# Reading an antibody interface with a TPRKB-like protein

The starting design is an antibody Fv set against the EKC/KEOPS complex subunit TPRKB-like protein from Ditrysia.

Target sequence: MVSTTQPKYQIIELDPDTNTKLKLYLFKNVQNVEMIRDNIIHGVWKCTGIKPGLIIDPFQVAVAANKAVLDEKRDAMVTRSVYTEILYNLSATKNISQSLLKFGIHKDMHILFCFLVTEDQDTSSEIIPKIEGEMCSMKDLSKFTSFEETKHVYKLNHLKGNERLLDLIVSKMATKAFVTH

Starting design: VH: QVQLQESGPGLVKPSETLSLTCTVSGGSMSNYRLSWIRQPPGKGLEWIGYILLLKFKYYNPSLKSRVTISVDTAKNQFSLNLNSVTAADTAVYYCARKPDVLLVRRDDPDNMTVWGQGTPVTVSS VL: DIVMTQSPLSLPVTPGEPASMSCRSSQSLVRSDGKTMLDWYLQKPGQSPQLLIYLASNRASGVSDRFSGSGSGTNFTLKISRVEAEDVGVYYCMQSPGPTITFGPGTKVDIK

Here is the predicted structure of the unmutated complex.
Amino acid sequence: MVSTTQPKYQIIELDPDTNTKLKLYLFKNVQNVEMIRDNIIHGVWKCTGIKPGLIIDPFQVAVAANKAVLDEKRDAMVTRSVYTEILYNLSATKNISQSLLKFGIHKDMHILFCFLVTEDQDTSSEIIPKIEGEMCSMKDLSKFTSFEETKHVYKLNHLKGNERLLDLIVSKMATKAFVTH
Amino acid sequence: QVQLQESGPGLVKPSETLSLTCTVSGGSMSNYRLSWIRQPPGKGLEWIGYILLLKFKYYNPSLKSRVTISVDTAKNQFSLNLNSVTAADTAVYYCARKPDVLLVRRDDPDNMTVWGQGTPVTVSS
Amino acid sequence: DIVMTQSPLSLPVTPGEPASMSCRSSQSLVRSDGKTMLDWYLQKPGQSPQLLIYLASNRASGVSDRFSGSGSGTNFTLKISRVEAEDVGVYYCMQSPGPTITFGPGTKVDIK
């Protein structure tokens, strides 16, 4: 029996100055979420696990990842890991713990995995085979999105429908650094 | 300055549950590993477990079936329950707060580990 | 399951002289981010443990520069450049590259 081995992941080129590609995998019905979370949260695995319900488009992740990689190169990160920085950059808040709890995985059965790929390193080949779940095409991302919950997280509850929602989310992410308490 | 103080009964009967509470004064719990460690008389340190992000619990495999760590954010406390104790559970019990490298801001110091004074617990009939 | 060993288990010292002790792990303590997850603690008589060295080689705040840590992978050393009477106690190494934690058995430092 030939099983499908066709890649369902998506690759997004980041800023040319980074020499880095963003590699995204979407999984559903994951059975070993706690082991995955534990390896990510303790820095054993070099990847980011994101709640897909809060992601409306891969560009949202690309913006967060691009900023993280640029800030890593410029020694300007807020956090101590580029993979933590991605979650921080997705968040509209300046609180690291809240950002990780909001966007990171707990017991979630569906996971969006984010890898940073360079010429010398692609950790997805070691990590992805260890995921006990069903790999989905990245084209299915919107089936997992909770637009209501996402609007709540970004304080966009007033919007009627989803026109320009991505632009507004990205704007909130990009202007976070200028918010004061 | 951050201080940790253990509290609970010093004597527990075999087969009962040991319950201890650690009160954190002058500091936060949310960005740290909140740990329980014990030291049997005349012996070395043994890690019991910790809670991270006030939610994720990690236990010593040899104790995992009997141990629960919990948090009361309103009182700024975290607690240890150890079920079905025996004489082998007699020890000084310590709580500790250790920074987690991934949770602390890049510009914060790496070392903010604080231990409580320890509380002796005897398991005896 | 990472096993930690320490040598020697008992270390008699003379004030003013250097002292050295070692810690060995059954597996590498280098985490995927390159950090070496090995700490050293001192437990003085009648006291709770206090952190001396973190990430194998960094002195904790307020710790004398007489203490230094070194090593990587599975072999680690703690050195005291000039022993003082207040350095008496038990020195523990501790590993934490994954979710579980193990202490070594300790090196007991006493004045000769």

Numbering is sequential along each chain. Antibody residues are marked VH or VL, and unmarked residues belong to the target. All structures and effects on binding come from computation, not experiment.

CDR-H2 lies against the target helix bearing Arg37, Asp38, Ile41 and His42, and also reaches Leu101 and His106. CDR-H3 follows the loop from Asp75 to Arg80, while CDR-L1 meets His42, Gly43 and Val44. Each candidate is made from the best design so far, called the parent, and compared with it.

## VH Phe56Leu/VL Asp33Lys

Is predicted binding preserved, improved or reduced following these changes? Greatly reduced, so the parent stays. VH Phe56 packs against Arg37, Ile41, Leu101 and His106, while VL Asp33 grazes Gly43 and Lys46. The candidate has no reliable pose to interpret, though a lysine near Lys46 might be repelled.

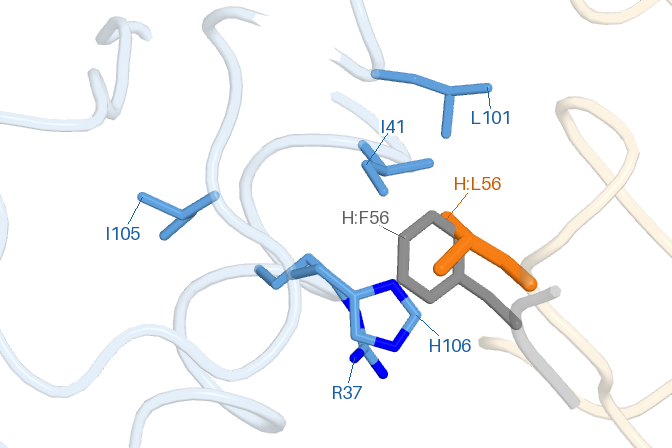
VH Phe56Leu near Arg37, Ile41, Leu101 and His106, with the old side chain gray, the new one orange and target residues blue. The close-ups each come from a single predicted structure, whose polar contacts are dashed; some don't hold up in repeat predictions, and the text doesn't count them.

## VH Phe56Leu/Val104Leu

Is this candidate predicted to bind better than the parent, worse or the same? Better, and both changes carry forward. VH Leu56 keeps only the Arg37 and His106 contacts. In CDR-H3, VH Leu104 packs against Arg80 as valine does, perhaps fitting better through its longer reach. Since VH Leu56 is tolerated here, suspicion for the previous result falls on VL Asp33Lys.

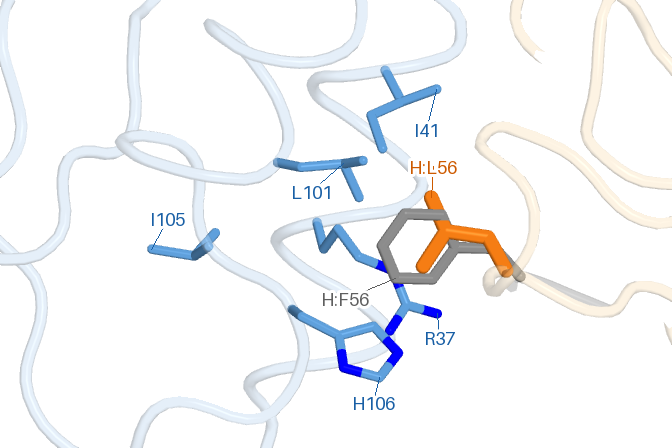
VH Phe56Leu near Arg37, Ile41, Leu101 and His106.

## VH Leu102Asn/Arg105Lys

Is this CDR-H3 pair a predicted upgrade? No, a downgrade, and it is dropped. VH Asn102 trades packing on Ile41 for a hydrogen bond to its backbone. VH Lys105 keeps the backbone bond to Arg80 but loses contact with Val78. New bonds to His42 form elsewhere, yet apparently do not repay the lost packing.

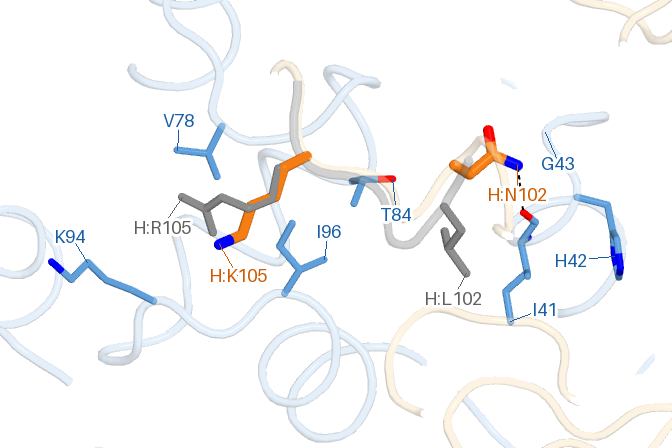
VH Leu102Asn/Arg105Lys near Ile41, His42, Val78 and Ile96.

## VH Leu104Ile/Arg106Gly/Asp108Asn

Do these changes give better predicted affinity than the parent has? No, far poorer, and none is kept. VH Arg106 hydrogen-bonds to the backbones of Asp75 and Val78, and VH Asp108 bonds through its backbone to Arg80. Neither replacement holds a steady contact, and VH Ile104 only brushes Arg80. Other CDR-H3 residues find new partners, but the VH Asp110 salt bridge to Arg80 disappears, suggesting a rearranged loop.

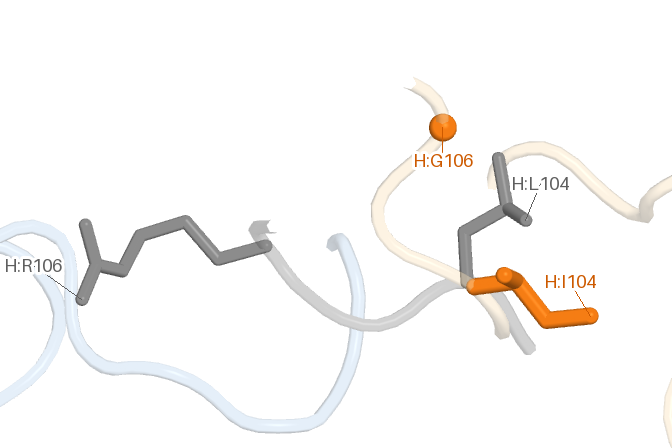
VH Arg106Gly/Leu104Ile, with the old binder laid onto the new pose and no target residue close enough to draw.

## VH Leu56Gln/VL Ser32Gly

Does this pair reduce predicted affinity? Yes, it does, so the parent stands. VH Gln56 retains Arg37 but loses His106. VL Gly32 still bonds to Gly43, backbone to backbone, but lacks serine's hydroxyl. Either weaker nonpolar packing or a looser CDR-L1 could be responsible.

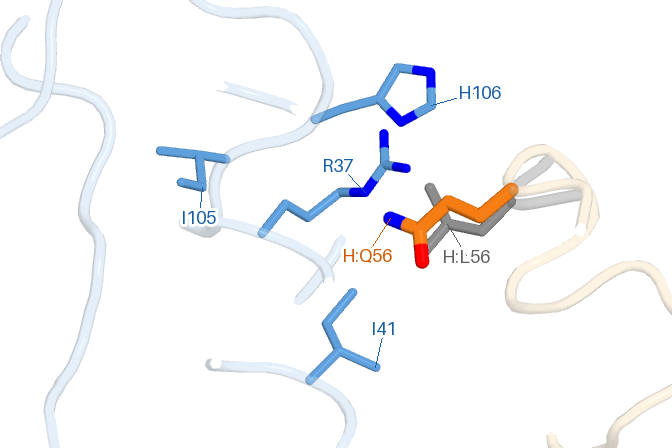
VH Leu56Gln near Arg37, Ile41 and His106.

## VH Lys55Glu/Asp100Gln/Val101Tyr

Do these changes improve predicted recognition of the target? Yes, recognition improves, and this becomes the parent. VH Gln100 bonds to the Ile41 backbone, where aspartate has no steady contact, and VH Tyr101 packs against Arg80, which valine scarcely reaches. VH Glu55 keeps His106 but leaves Leu101. An amide donor suits a backbone carbonyl and an aromatic ring suits arginine, though no single change can be credited.

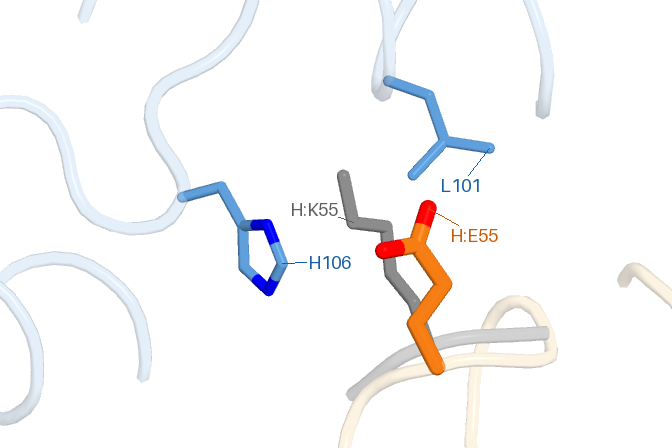
VH Lys55Glu near Leu101 and His106.

## VL Arg31Asn/Lys35Tyr

Is modelled binding preserved, improved or reduced after these CDR-L1 changes? Roughly preserved, and the parent is retained. VL Asn31 gives up arginine's packing and its bond to the His42 backbone, merely grazing Gly43. Neither residue at VL 35 engages the target steadily. The arginine's contacts seem dispensable, perhaps offset by a new backbone bond between VL Ser32 and Gly43.

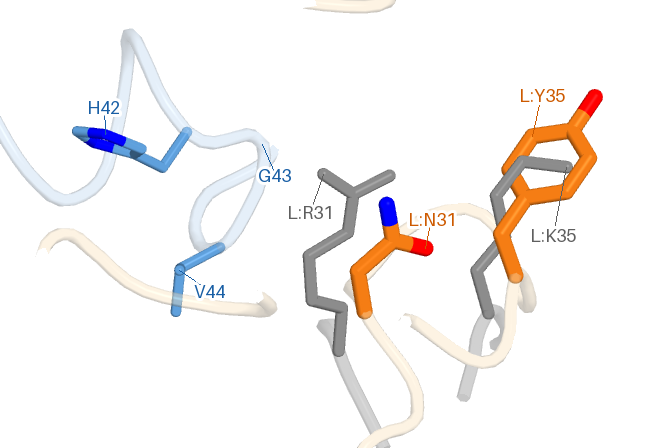
VL Arg31Asn/Lys35Tyr near His42, Gly43 and Val44.

## VL Ser32Asp/Gly98Asp

Should this candidate bind better than the parent, worse or the same? Worse, by prediction, so it is set aside. VL Ser32 bonds to the backbones of Gly43 and Val44, whereas aspartate rests against Lys46 without a salt bridge. VL Asp98 in CDR-L3, like glycine, hardly meets His42. A carboxylate cannot donate hydrogen bonds as a hydroxyl does, which may explain the loss.

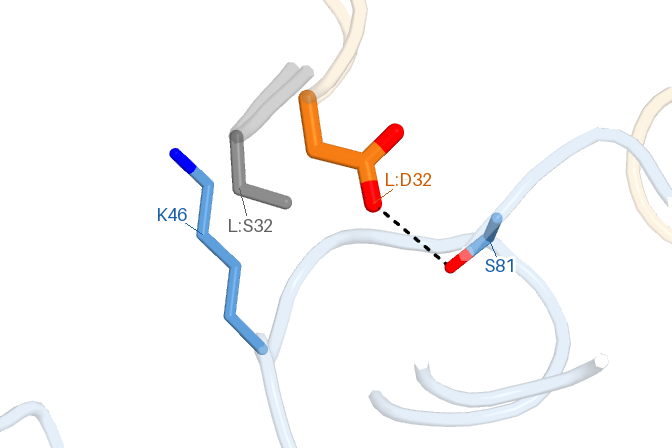
VL Ser32Asp near Lys46 and Ser81, with the old binder laid onto the new pose.

## VH Leu104Val/Arg105Lys/Arg106Tyr

Is this trio a computed upgrade? No, a steep downgrade, and it is discarded. VH Tyr106 loses arginine's salt bridge to Asp75 and backbone pairing with Val78. VH Lys105 packs on Arg80 but gives up bonds to Arg80 and Lys94 and contact with Ile96, while VH Val104 only skims Arg80. VH Tyr101, Asp108 and Asp110 also release Arg80, so the CDR-H3 contacts appear interdependent.

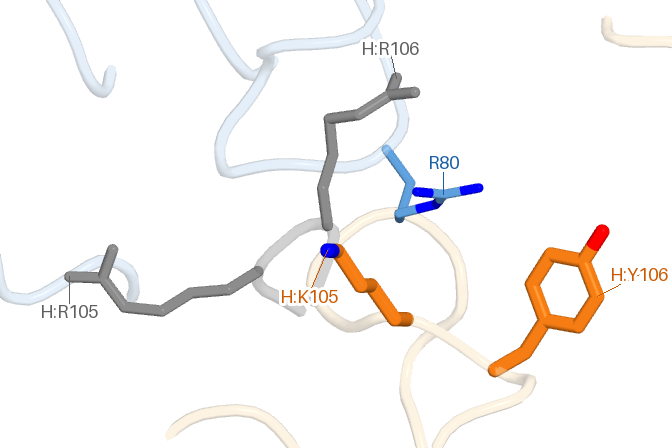
VH Arg106Tyr/Arg105Lys near Arg80, with the old binder laid onto the new pose.

## VH Gln100Phe/VL Arg31Gln

Does this pair offer better expected affinity than the parent? No, poorer, and it is not adopted. VH Phe100 packs against Ile41 and His42 but cannot make glutamine's bond to the Ile41 backbone. VL Gln31 keeps the His42 bond while losing packing. VH Leu52, Leu53 and Leu102 also lose contacts. Since VL Arg31 seemed replaceable earlier, the bulky ring is the likelier cause.

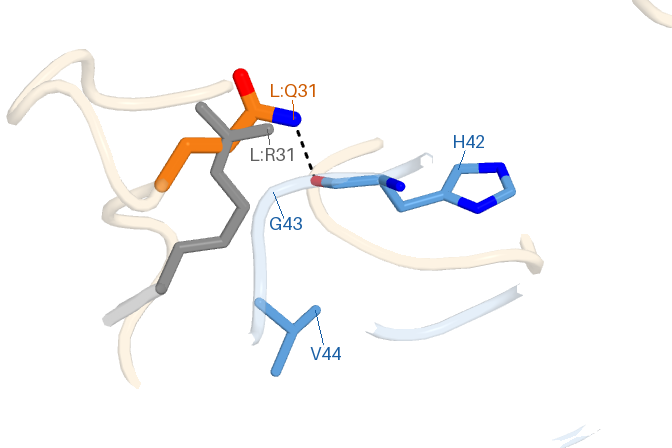
VL Arg31Gln near His42, Gly43 and Val44.

## VH Tyr50Arg/Arg106Ser

Do these changes reduce modelled affinity? Yes, sharply, and the parent remains. They remove the tyrosine that hydrogen-bonds to His42 and the arginine that pairs with Asp75. Serine offers neither the reach nor the charge for that salt bridge, but without a dependable pose the loss cannot be apportioned.

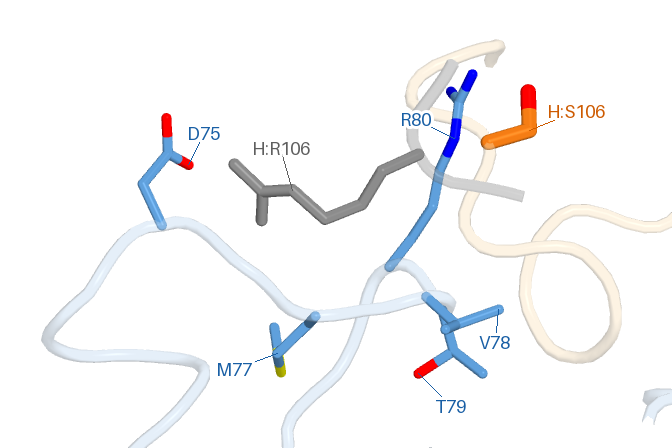
VH Arg106Ser near Asp75, Val78 and Arg80, with the candidate laid onto the earlier design's pose.

## VH Leu52Pro/Glu55Ser/Arg106Ser

Does this combination improve computed recognition? No, recognition worsens greatly, and nothing carries forward. In the parent, VH Leu52 packs on Ile41, VH Glu55 on His106, and VH Arg106 pairs with Asp75. The candidate's pose is too uncertain to read. Proline may distort CDR-H2, but replacing VH Arg106 is the thread shared with several earlier large losses.

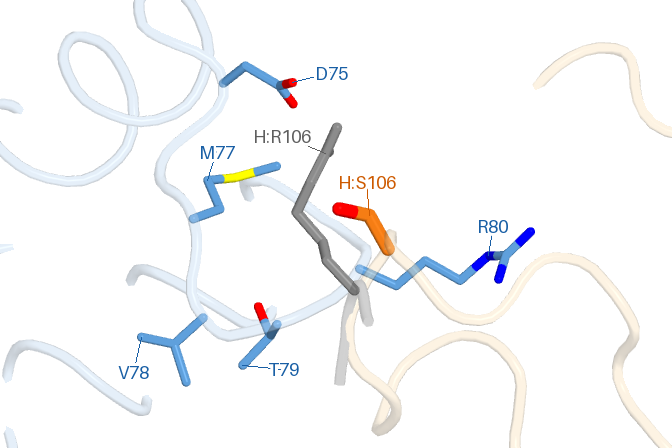
VH Arg106Ser near Asp75, Met77, Val78 and Arg80.

## VH Glu55Gln/VL Ser32Thr

Is predicted binding preserved, improved or reduced with this pair? About preserved, so the parent stays. VH Gln55 keeps His106 and adds Leu101, suggesting that negative charge is unnecessary here. VL Thr32 loses the Gly43 bond, but retains a hydroxyl and the bond to the Val44 backbone, and adds packing on Val44.

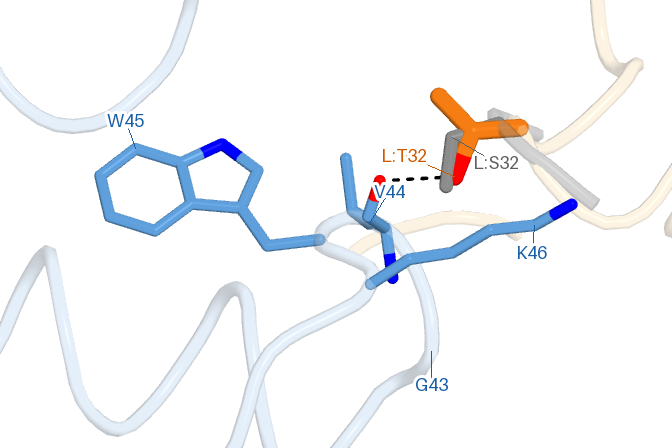
VL Ser32Thr near Gly43, Val44 and Lys46.

## VH Leu104Ile/Asp110Tyr

Is this candidate expected to bind better than the parent, worse or the same? Worse, and both changes are dropped. VH Ile104 still packs against Arg80, but VH Tyr110 barely reaches it, forfeiting aspartate's salt bridge. VH Gln100 also loses its bond to Ile41. The missing charge pair is a plausible cause, although isoleucine's branching could contribute.

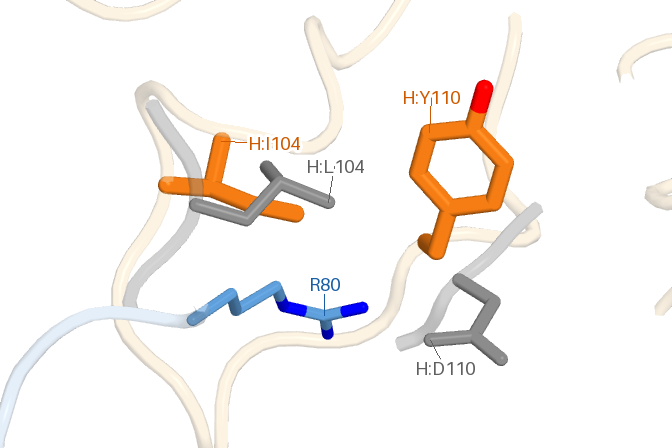
VH Leu104Ile/Asp110Tyr near Arg80.

## VL Arg31Asn/Pro97Phe

Is this pair a predicted upgrade? Yes, an upgrade, and both changes are kept. In CDR-L3, VL Phe97 packs against Val44, which proline only grazes. VL Asn31 again surrenders the His42 bond. Elsewhere, VH Glu55 gains a bond to His106, while some CDR-H2 packing is lost. Because VL Arg31Asn earlier appeared in a neutral pair, the new hydrophobic contact is the likelier source of the gain.

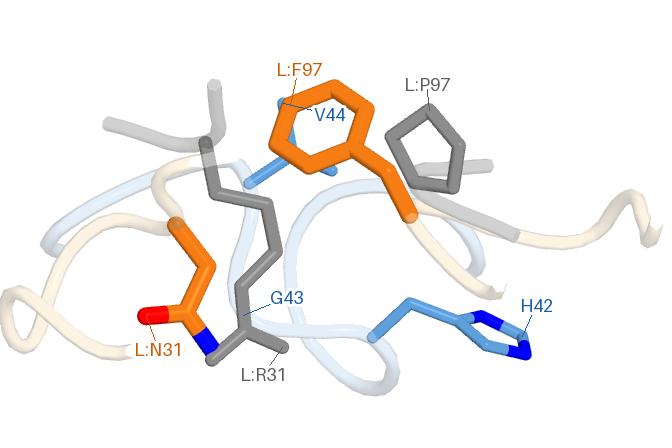
VL Arg31Asn/Pro97Phe near His42, Gly43 and Val44.

## What the target wants from a binder

The best design carries VH Lys55Glu/Phe56Leu/Asp100Gln/Val101Tyr/Val104Leu and VL Arg31Asn/Pro97Phe. It has a confidently modelled interface and is predicted to bind far better than the starting design.

Final design: VH: QVQLQESGPGLVKPSETLSLTCTVSGGSMSNYRLSWIRQPPGKGLEWIGYILLLELKYYNPSLKSRVTISVDTAKNQFSLNLNSVTAADTAVYYCARKPQYLLLRRDDPDNMTVWGQGTPVTVSS VL: DIVMTQSPLSLPVTPGEPASMSCRSSQSLVNSDGKTMLDWYLQKPGQSPQLLIYLASNRASGVSDRFSGSGSGTNFTLKISRVEAEDVGVYYCMQSFGPTITFGPGTKVDIK

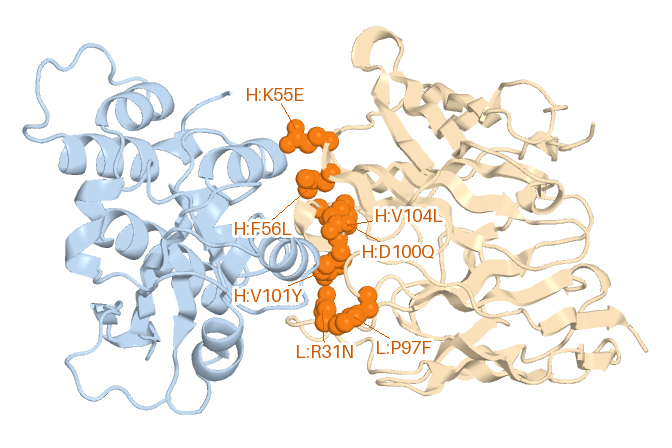
The final complex, with the target pale blue, the binder pale orange and side chains that differ from the start as orange spheres.

The predictions favor a close CDR-H3 grip on the loop from Asp75 to Arg80. That means arginine at VH 106 for Asp75, aspartate at VH 110 for Arg80, tyrosine at VH 101 and leucine at VH 104 packing against Arg80, and arginine at VH 105 reaching Lys94 and Ile96.

Along the helix, they favor an amide at VH 100 for the Ile41 backbone and leucine at VH 56 against Arg37, with VH Tyr50 and Tyr58 still engaging His42 and Asp38. The neighboring loop suits a small hydroxyl side chain at VL 32 and an aromatic ring at VL 97 against Val44. VH 55 and VL 31 look more permissive.

Above all, the predictions argue against replacing VH Arg106: every candidate that does so fares far worse, though always alongside other changes. With the same caveat, they discourage lysine at VH 105 or VL 33, phenylalanine at VH 100, glycine or aspartate at VL 32, and giving up the charge at VH 110.